Target, Protein RADIALIS-like 4 from Mesangiospermae: MASSSMSTSSWTAREDKQFEMALAKFDKDTPDRWQKIARAVGGKSTEEVKRHYELLLRDVNDIESGRYPQPRYRNTN

Starting nanobody (VHH), numbered sequentially along the chain: QVQLQESGGGLVQAGGSLRLSCAASGNIFSNRLMGWYRQAPGKEREFVAAIFTDGDAFYADSVKGRFTISRDNAKNTVYLQMNSLKPEDTAVYYCASGLGLYWGQGTQVTVSS

A model of the two together, with the target as the first chain:
């Protein structure tokens, strides 16, 4: 079943790319980081982008545990 | 355990060119956004360029039109072609994977006037 962030708001492949671009550019842990990222993605709240980042971190941890999974953001529709 | 290794840095005259390489090991390259960041003396690390697995690339405004990022997925290697170099480009350049979760040790680029 999809994650809770996907059940409240789905992410398209375009949105995932915008998210990763914004995350790379706004890489400092400032109070407004997530607002900047949300604005760059468009159509997502600060909370939705924070949640999406948390899910990305979990996927990286799974890879580090010795599993070779398909990258989640590469395969989104 | 070194997972990212940069090379190709050096001293170059303003207006010159350099090509940086970053060889990745382990599973940190495959199907991931790869990128370059830089840190000049006394400044915070800043984004330079990144490239998606499919070859789509994006750049900081300060380097657009002068720098080109590319990747060879078969060799787990990412490159940064730096043209029309300026003294302001002087920095240690770092290769990064996983949106900054893995970093190399950096390679020094020094641009003299």
């Amino acid at each position: 079943m999809a994650s809770s962030s996907m059940s409240t708001s789905s992410w398209t492949a375009r949105e995932d790319k915008q998210f990763e671009m914004a995350l790379a550019k706004f890489d400092k842990d400032t109070p407004d980081r997530w607002q900047k990222i949300a604005r760059a993605v468009g159509g997502k709240s600060t909370e939705e982008v924070k949640r999406h980042y948390e899910l990305l971190l979990r996927d990286v941890n799974d890879i580090e545990s010795g599993r070779y999974p398909q990258p989640r953001y590469r395969n989104t529709n | 355990q070194v997972q990212l290794q940069e090379s190709g840095g050096g001293l170059v005259q303003a207006g010159g060119s350099l090509r940086l390489s970053c060889a990745a090991s382990g599973n940190i390259f495959s199907n991931r956004l790869m990128g370059w960041y830089r840190q000049a003396p006394g400044k915070e690390r800043e984004f330079v360029a990144a490239i998606f697995t499919d070859g789509d690339a994006f750049y900081a405004d300060s380097v657009k039109g002068r720098f080109t990022i590319s990747r060879d997925n078969a060799k787990n290697t990412v490159y940064l072609q730096m043209n029309s170099l300026k003294p302001e480009d002087t920095a240690v350049y770092y290769c990064a994977s996983g949106l900054g979760l893995y970093w190399g040790q950096g390679t020094q680029v020094t641009v003299s006037s």

All structures here are computational predictions, and every outcome is calculated from the modelled interface rather than measured.

## Design 1: D54Y

D54, in the binder's CDR2, forms a salt bridge with K17 on a target helix. With tyrosine in its place, the design ranks far worse than the starting nanobody, which remains the incumbent. The prediction gives no reliable binding pose. Tyrosine removes the negative charge and adds a bulky ring, and either change could disrupt the pairing with the lysine.

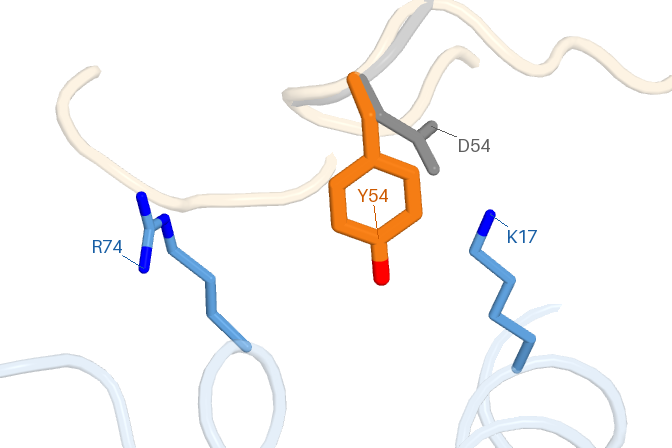
D54Y laid onto the incumbent's pose near target K17 and R74, with the old side chain in gray, the new one in orange and target residues in blue. These views use one predicted model apiece and draw its polar contacts as dashes; the description keeps to bonds found in a majority of the models.

## Design 2: F58Y

The binder's F58, also in CDR2, rests against target M21, A24 and K25. Changing it to tyrosine sharply lowers predicted affinity, and the mutation is dropped. The nanobody no longer takes up a dependable pose. Since the only addition is a hydroxyl, this largely nonpolar patch may have little room for a longer, more polar ring.

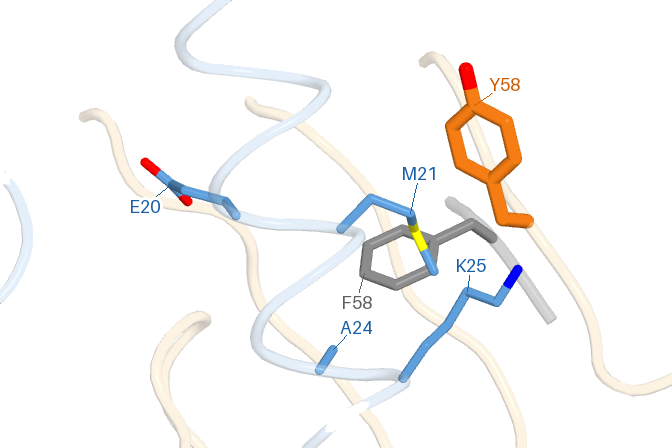
F58Y with target E20, M21, A24 and K25.

## Design 3: F58M

Methionine replaces the same binder ring over target M21, A24 and K25. The design underperforms the incumbent in silico and is not kept. Its pose is too uncertain for contacts to be read. Methionine is hydrophobic but long and flexible, so greasiness alone is apparently not enough here.

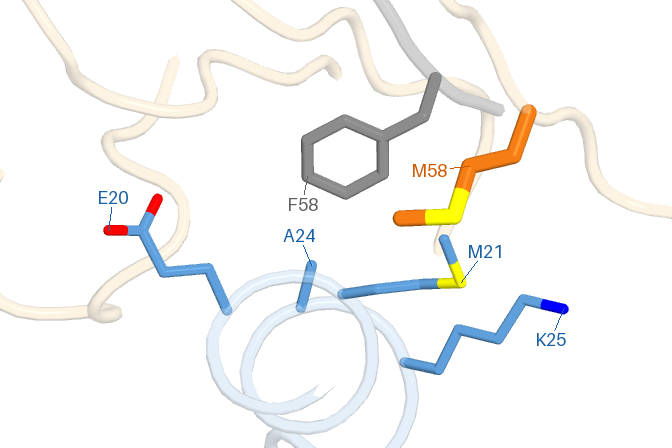
F58M beside target E20, M21, A24 and K25.

## Design 4: F52N

F52 in the binder's CDR2 lies against target K17 and E20. The asparagine variant is expected to be a much weaker binder, so phenylalanine stays. No convincing pose emerges. Although both target residues are charged, their side chains have nonpolar stems, which a small polar amide probably covers poorly.

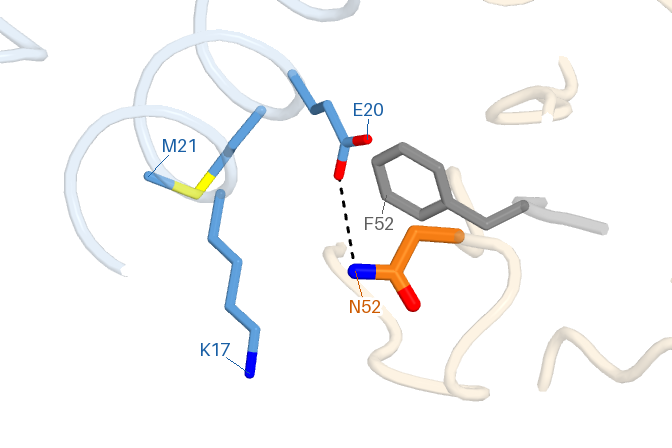
F52N with target K17, E20 and M21.

## Design 5: Y102F

The binder's CDR3 residue Y102 touches target E64 and hydrogen-bonds to it. Computed binding goes down when it becomes phenylalanine, and the incumbent stands. F102 contacts target V60, I63 and E64 but has no hydroxyl to donate, and the binder's framework Y37 also loses its hydrogen bond to the backbone of target A24. The added nonpolar contact does not seem to repay these polar losses.

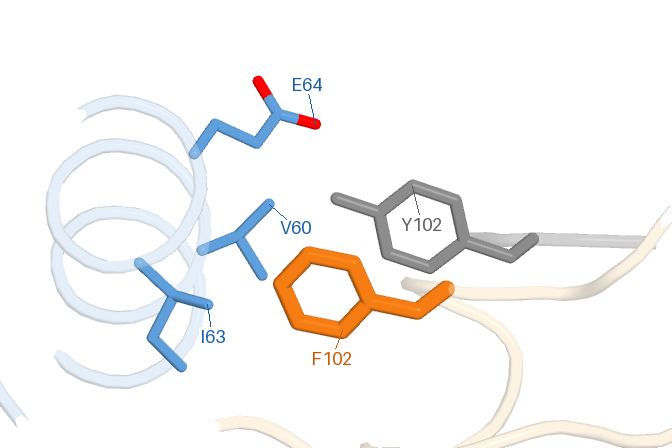
Y102F with target V60, I63 and E64.

## Design 6: F52V

Valine takes the place of the binder ring that covers target K17 and E20. The design ranks about level with the incumbent and is not adopted. V52 touches K17 and M21. Elsewhere, binder L33 reaches target M21, binder D56 settles against K17, and the backbone of binder L99 hydrogen-bonds to target Y53; these gains may offset the lost ring. Taken with F52N, this suggests that nonpolar character matters more than aromaticity at position 52.

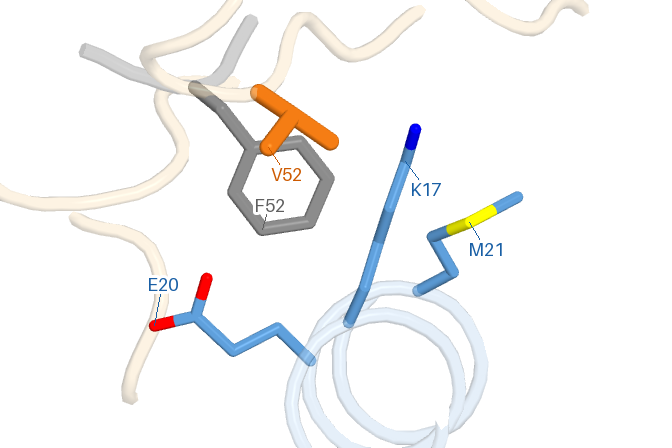
F52V with target K17, E20 and M21.

## Design 7: N27F

N27, in the binder's CDR1, only grazes target I63. With phenylalanine here, predicted affinity is lower, and the mutation is discarded. The pose shifts and F27 finds no lasting contact with the target. A larger hydrophobic group near an isoleucine does not guarantee that the two will meet, though the contacts leave the decline itself unexplained.

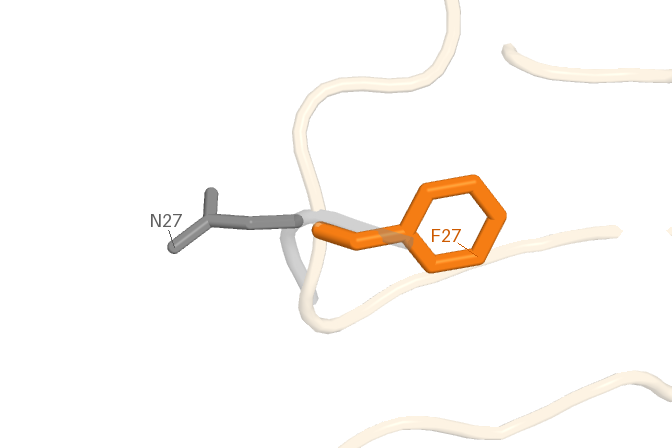
N27F, with the old binder laid onto the new pose and no target residue close enough to draw.

## Design 8: D54R

This mutation reverses the charge of the binder aspartate paired with target K17. The result ranks far below the incumbent and is set aside. The complex cannot be placed with confidence. Arginine would put a positive charge beside the lysine, plausibly turning attraction into repulsion.

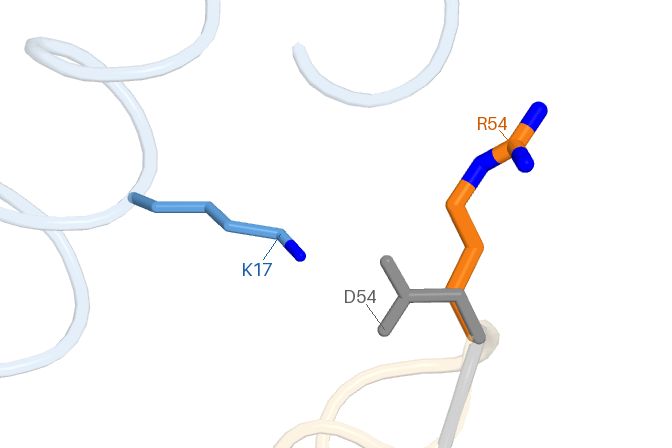
D54R laid onto the incumbent's pose, with target K17.

## Design 9: D54S

Serine, small and neutral, replaces the binder's D54 opposite target K17. Computed binding falls steeply, and the aspartate is retained. Again there is no trustworthy pose. Serine adds neither bulk nor positive charge, so the likeliest common cause for the tyrosine, arginine and serine results is the missing carboxylate.

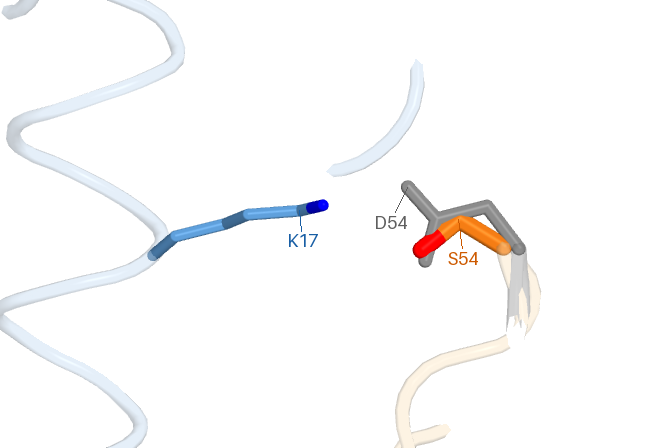
D54S laid onto the incumbent's pose, with target K17.

## Design 10: F58W

Tryptophan enlarges the binder ring that sits on target M21, A24 and K25. The design underperforms by a wide margin in silico, leaving the incumbent unchanged. The prediction does not settle on a pose. As with tyrosine, a side chain larger than phenylalanine may be hard to fit against this helix.

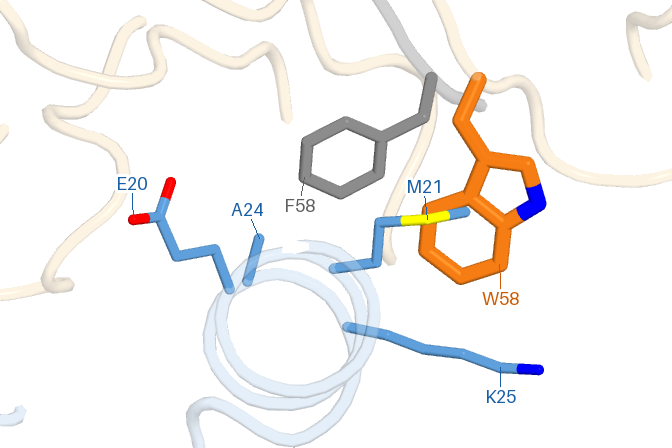
F58W with target E20, M21, A24 and K25.

## Design 11: F58T

Threonine, short and branched, replaces the binder's F58 over target M21, A24 and K25. This design outperforms the starting nanobody in silico and becomes the incumbent. The pose shifts, and T58 touches only M21, while binder L33 gains contact with M21 and binder D56 with K17. A compact residue may let its neighbours sit closer to the helix, which would also explain why the longer methionine, tyrosine and tryptophan offer no benefit.

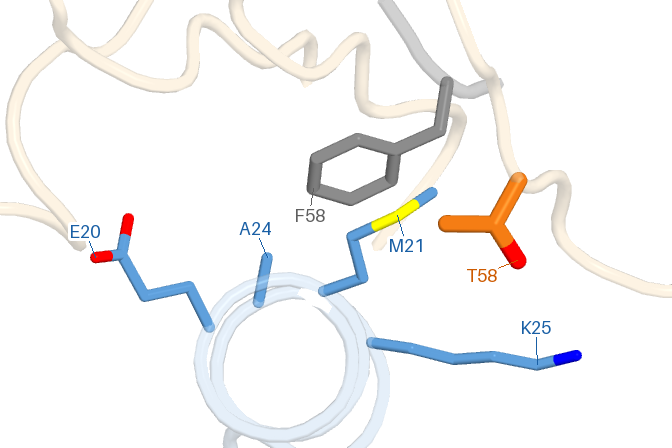
F58T with target E20, M21, A24 and K25.

## Design 12: N31L

In the F58T incumbent, the binder's CDR1 residue N31 has no persistent contact with the target. Leucine here raises predicted affinity, and F58T+N31L is carried forward as the incumbent.

L31 makes no lasting contact either, but the pose shifts. Binder N27 now rests on target I63, and binder F29 on target L56 and D59. Contacts between binder E44 and target K28, and between binder F52 and target M21, disappear. The benefit is probably indirect, with CDR1 brought against a largely hydrophobic stretch of target helix.

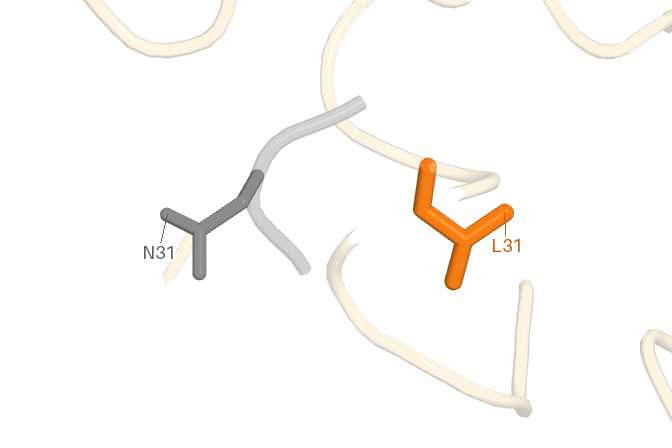
N31L, with the old binder laid onto the new pose and no target residue near enough to draw.

## Design 13: D56L

The binder's CDR2 residue D56 touches target K17 and M21 and forms a salt bridge with K17. Its leucine variant ranks worse than the incumbent and is dropped. The new leucine keeps both contacts but cannot form the bridge, and binder D54 no longer lies snugly against K17. Binder E44 regains target K28 and binder F52 regains M21, evidently without making up the difference. The lysine seems to prefer having both aspartates nearby.

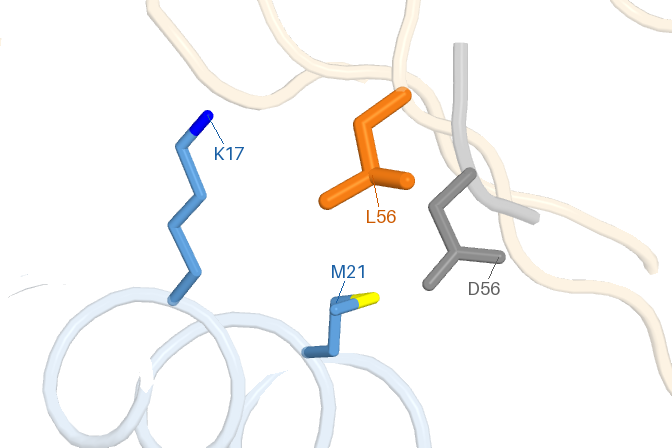
D56L with target K17 and M21.

## Design 14: D54Y

Tyrosine is tried at binder position 54 again, now in the F58T+N31L background, where D54 both lies against target K17 and forms a salt bridge with it. The design is expected to be a far weaker binder than the incumbent and is not kept. This time the contacts can be read: Y54 has no stable hold on the target, although binder E44 picks up target K28. This supports the inference that the charge pair is what position 54 contributes.

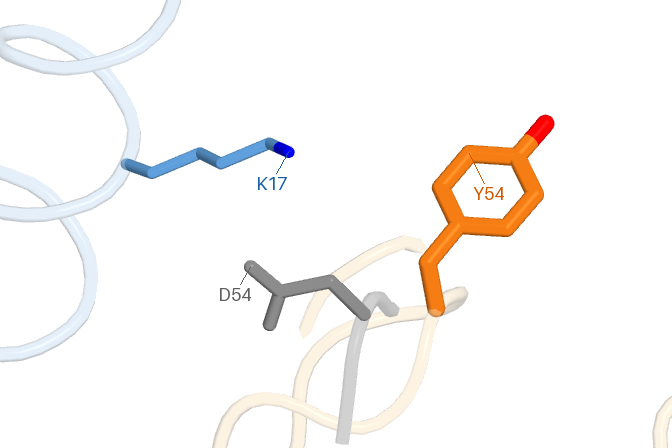
D54Y with target K17.

## Design 15: S30G

S30 in the binder's CDR1 just brushes target V60. Computed binding goes down with glycine, so serine stays. G30 makes no consistent target contact, binder D54 loses its close packing on K17, and binder E44 gains target K28. Glycine may loosen the loop, but so faint an original contact does not by itself account for the result.

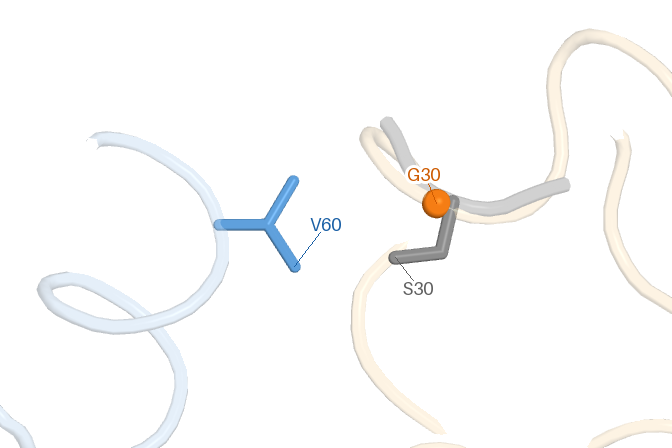
S30G with target V60.

## Design 16: G98Y

The binder's CDR3 residue G98 sits at the edge of contact with target E20, L23 and A24. The tyrosine variant underperforms in silico, and the incumbent holds. Y98 reaches target L56 and V60, but in the binder's CDR2, F52 loses its packing on E20 and D54 its packing on K17. The ring may act as a wedge, gaining contact with one target helix while easing the binder off the other.

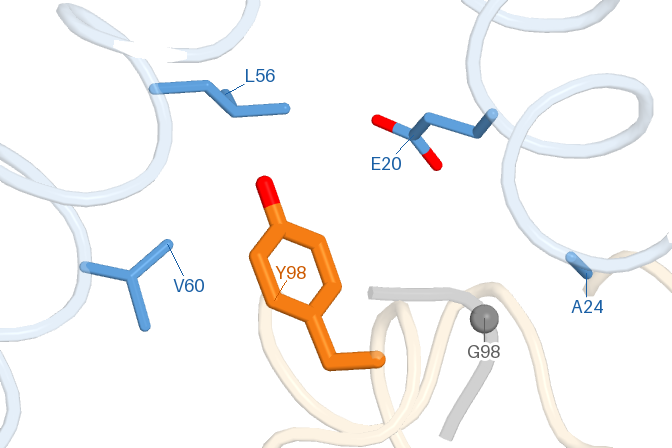
G98Y with target E20, A24, L56 and V60.

## Design 17: R32W

R32, in the binder's CDR1, forms salt bridges with target D16 and E20 and also lies against E20. Predicted affinity is much lower with tryptophan, and the mutation is discarded. W32 touches target E20 and R74 but has no charge to offer the acidic pair. Packing is also lost between binder N27 and target I63, binder D54 and K17, and binder D56 and M21. Arginine probably both complements the acidic patch and steadies the surrounding loops.

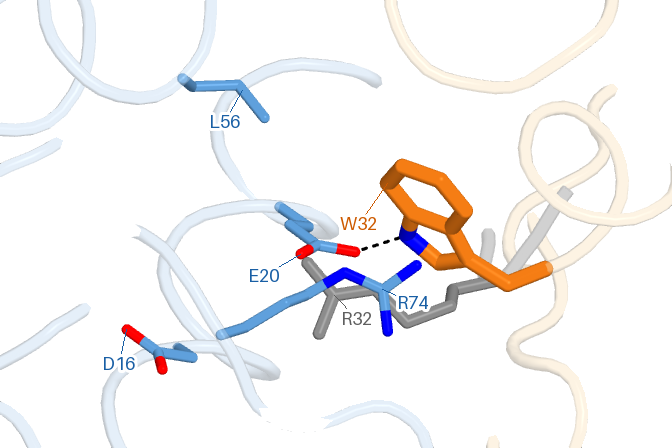
R32W with target D16, E20, L56 and R74.

## Design 18: A50Y

A50 in the binder's CDR2 makes only glancing contact with target A24. With tyrosine, the design ranks far worse, and alanine is retained. No credible pose is found. The small methyl group faces the target helix, where a large ring would probably crowd the interface.

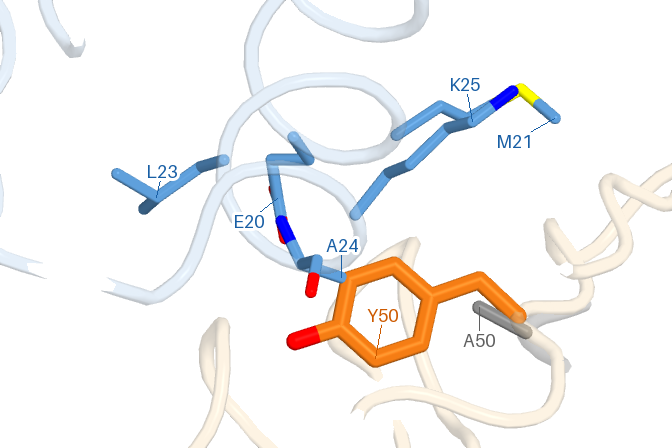
A50Y laid onto the incumbent's pose, with target E20, M21, L23, A24 and K25.

## Design 19: L33T

The binder's CDR1 residue L33 rests on target E20 and M21. Threonine leaves computed binding essentially unchanged, and the incumbent keeps its place. T33 holds both contacts and adds a hydrogen bond to E20. Binder F29 and R32 reach target Y73, and binder F52 regains M21. Against that, binder N27 loses I63, and packing of binder D54 on K17 and D56 on M21 is lost. The gains and losses appear to cancel.

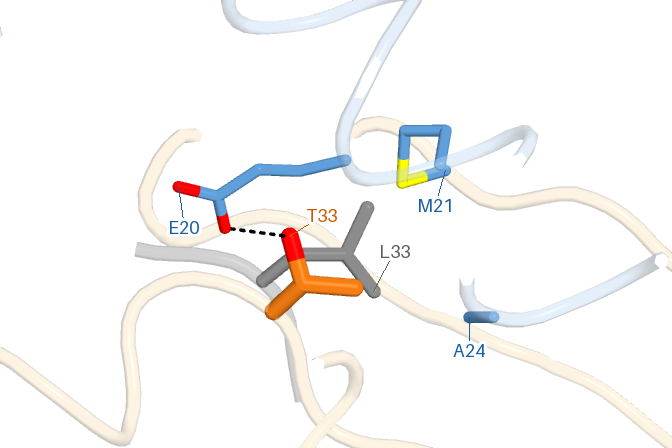
L33T with target E20, M21 and A24.

## The resulting nanobody

The best design overall is F58T+N31L, from design 12. It ranks far better than the starting nanobody, and its predicted interface is moderately confident.

Final sequence: QVQLQESGGGLVQAGGSLRLSCAASGNIFSLRLMGWYRQAPGKEREFVAAIFTDGDATYADSVKGRFTISRDNAKNTVYLQMNSLKPEDTAVYYCASGLGLYWGQGTQVTVSS

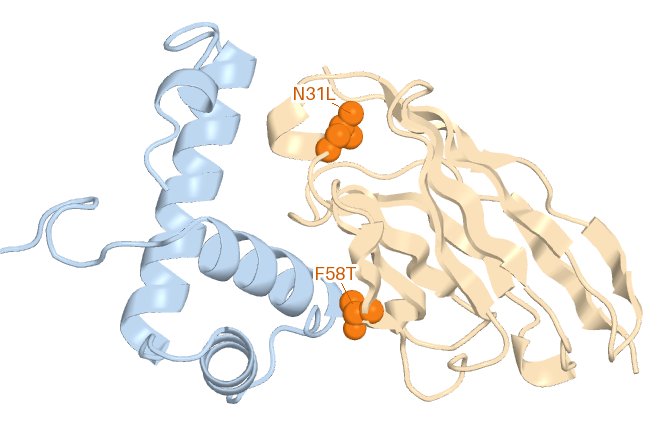
The whole final complex, with the target in pale blue, the binder in pale orange and the side chains changed from the start, L31 and T58, as orange spheres.

## What the target wants from a binder

The predictions favor complementary charges along the target helix running from D16 to K25. Binder D54 and D56 pair with K17, and binder R32 with D16 and E20. Every replacement tried at these positions lowers predicted affinity, most severely at 54 and 32.

Along the same helix, they favor compact side chains at binder positions 50 and 58: alanine near A24 and threonine on M21. Position 52 appears to need a nonpolar residue, with phenylalanine and valine about equal, while position 33 accepts leucine or threonine.

On the target helix carrying L56 to E64, the modelled interface is mostly hydrophobic, with binder F29 on L56, D59, V60 and I63, and binder L101 on L57 and V60. Neither position was varied. Tyrosine is favored at 102 for its hydrogen bond to E64, and leucine at 31, probably through its effect on the pose. The binder's framework, also unvaried, adds Y37 on A24 and D27, F47 on A24 and K25, and R45 on D27 and the K28 backbone, although R45 and K64 sit near like charges on target K28 and K25.

The predictions argue against removing the CDR salt bridges, placing asparagine at 52, methionine at 58 or glycine at 30, and introducing new or larger aromatic rings at 27, 50, 58 or 98. They favor mutations that let the whole binding face settle against the target over those that merely add local contact.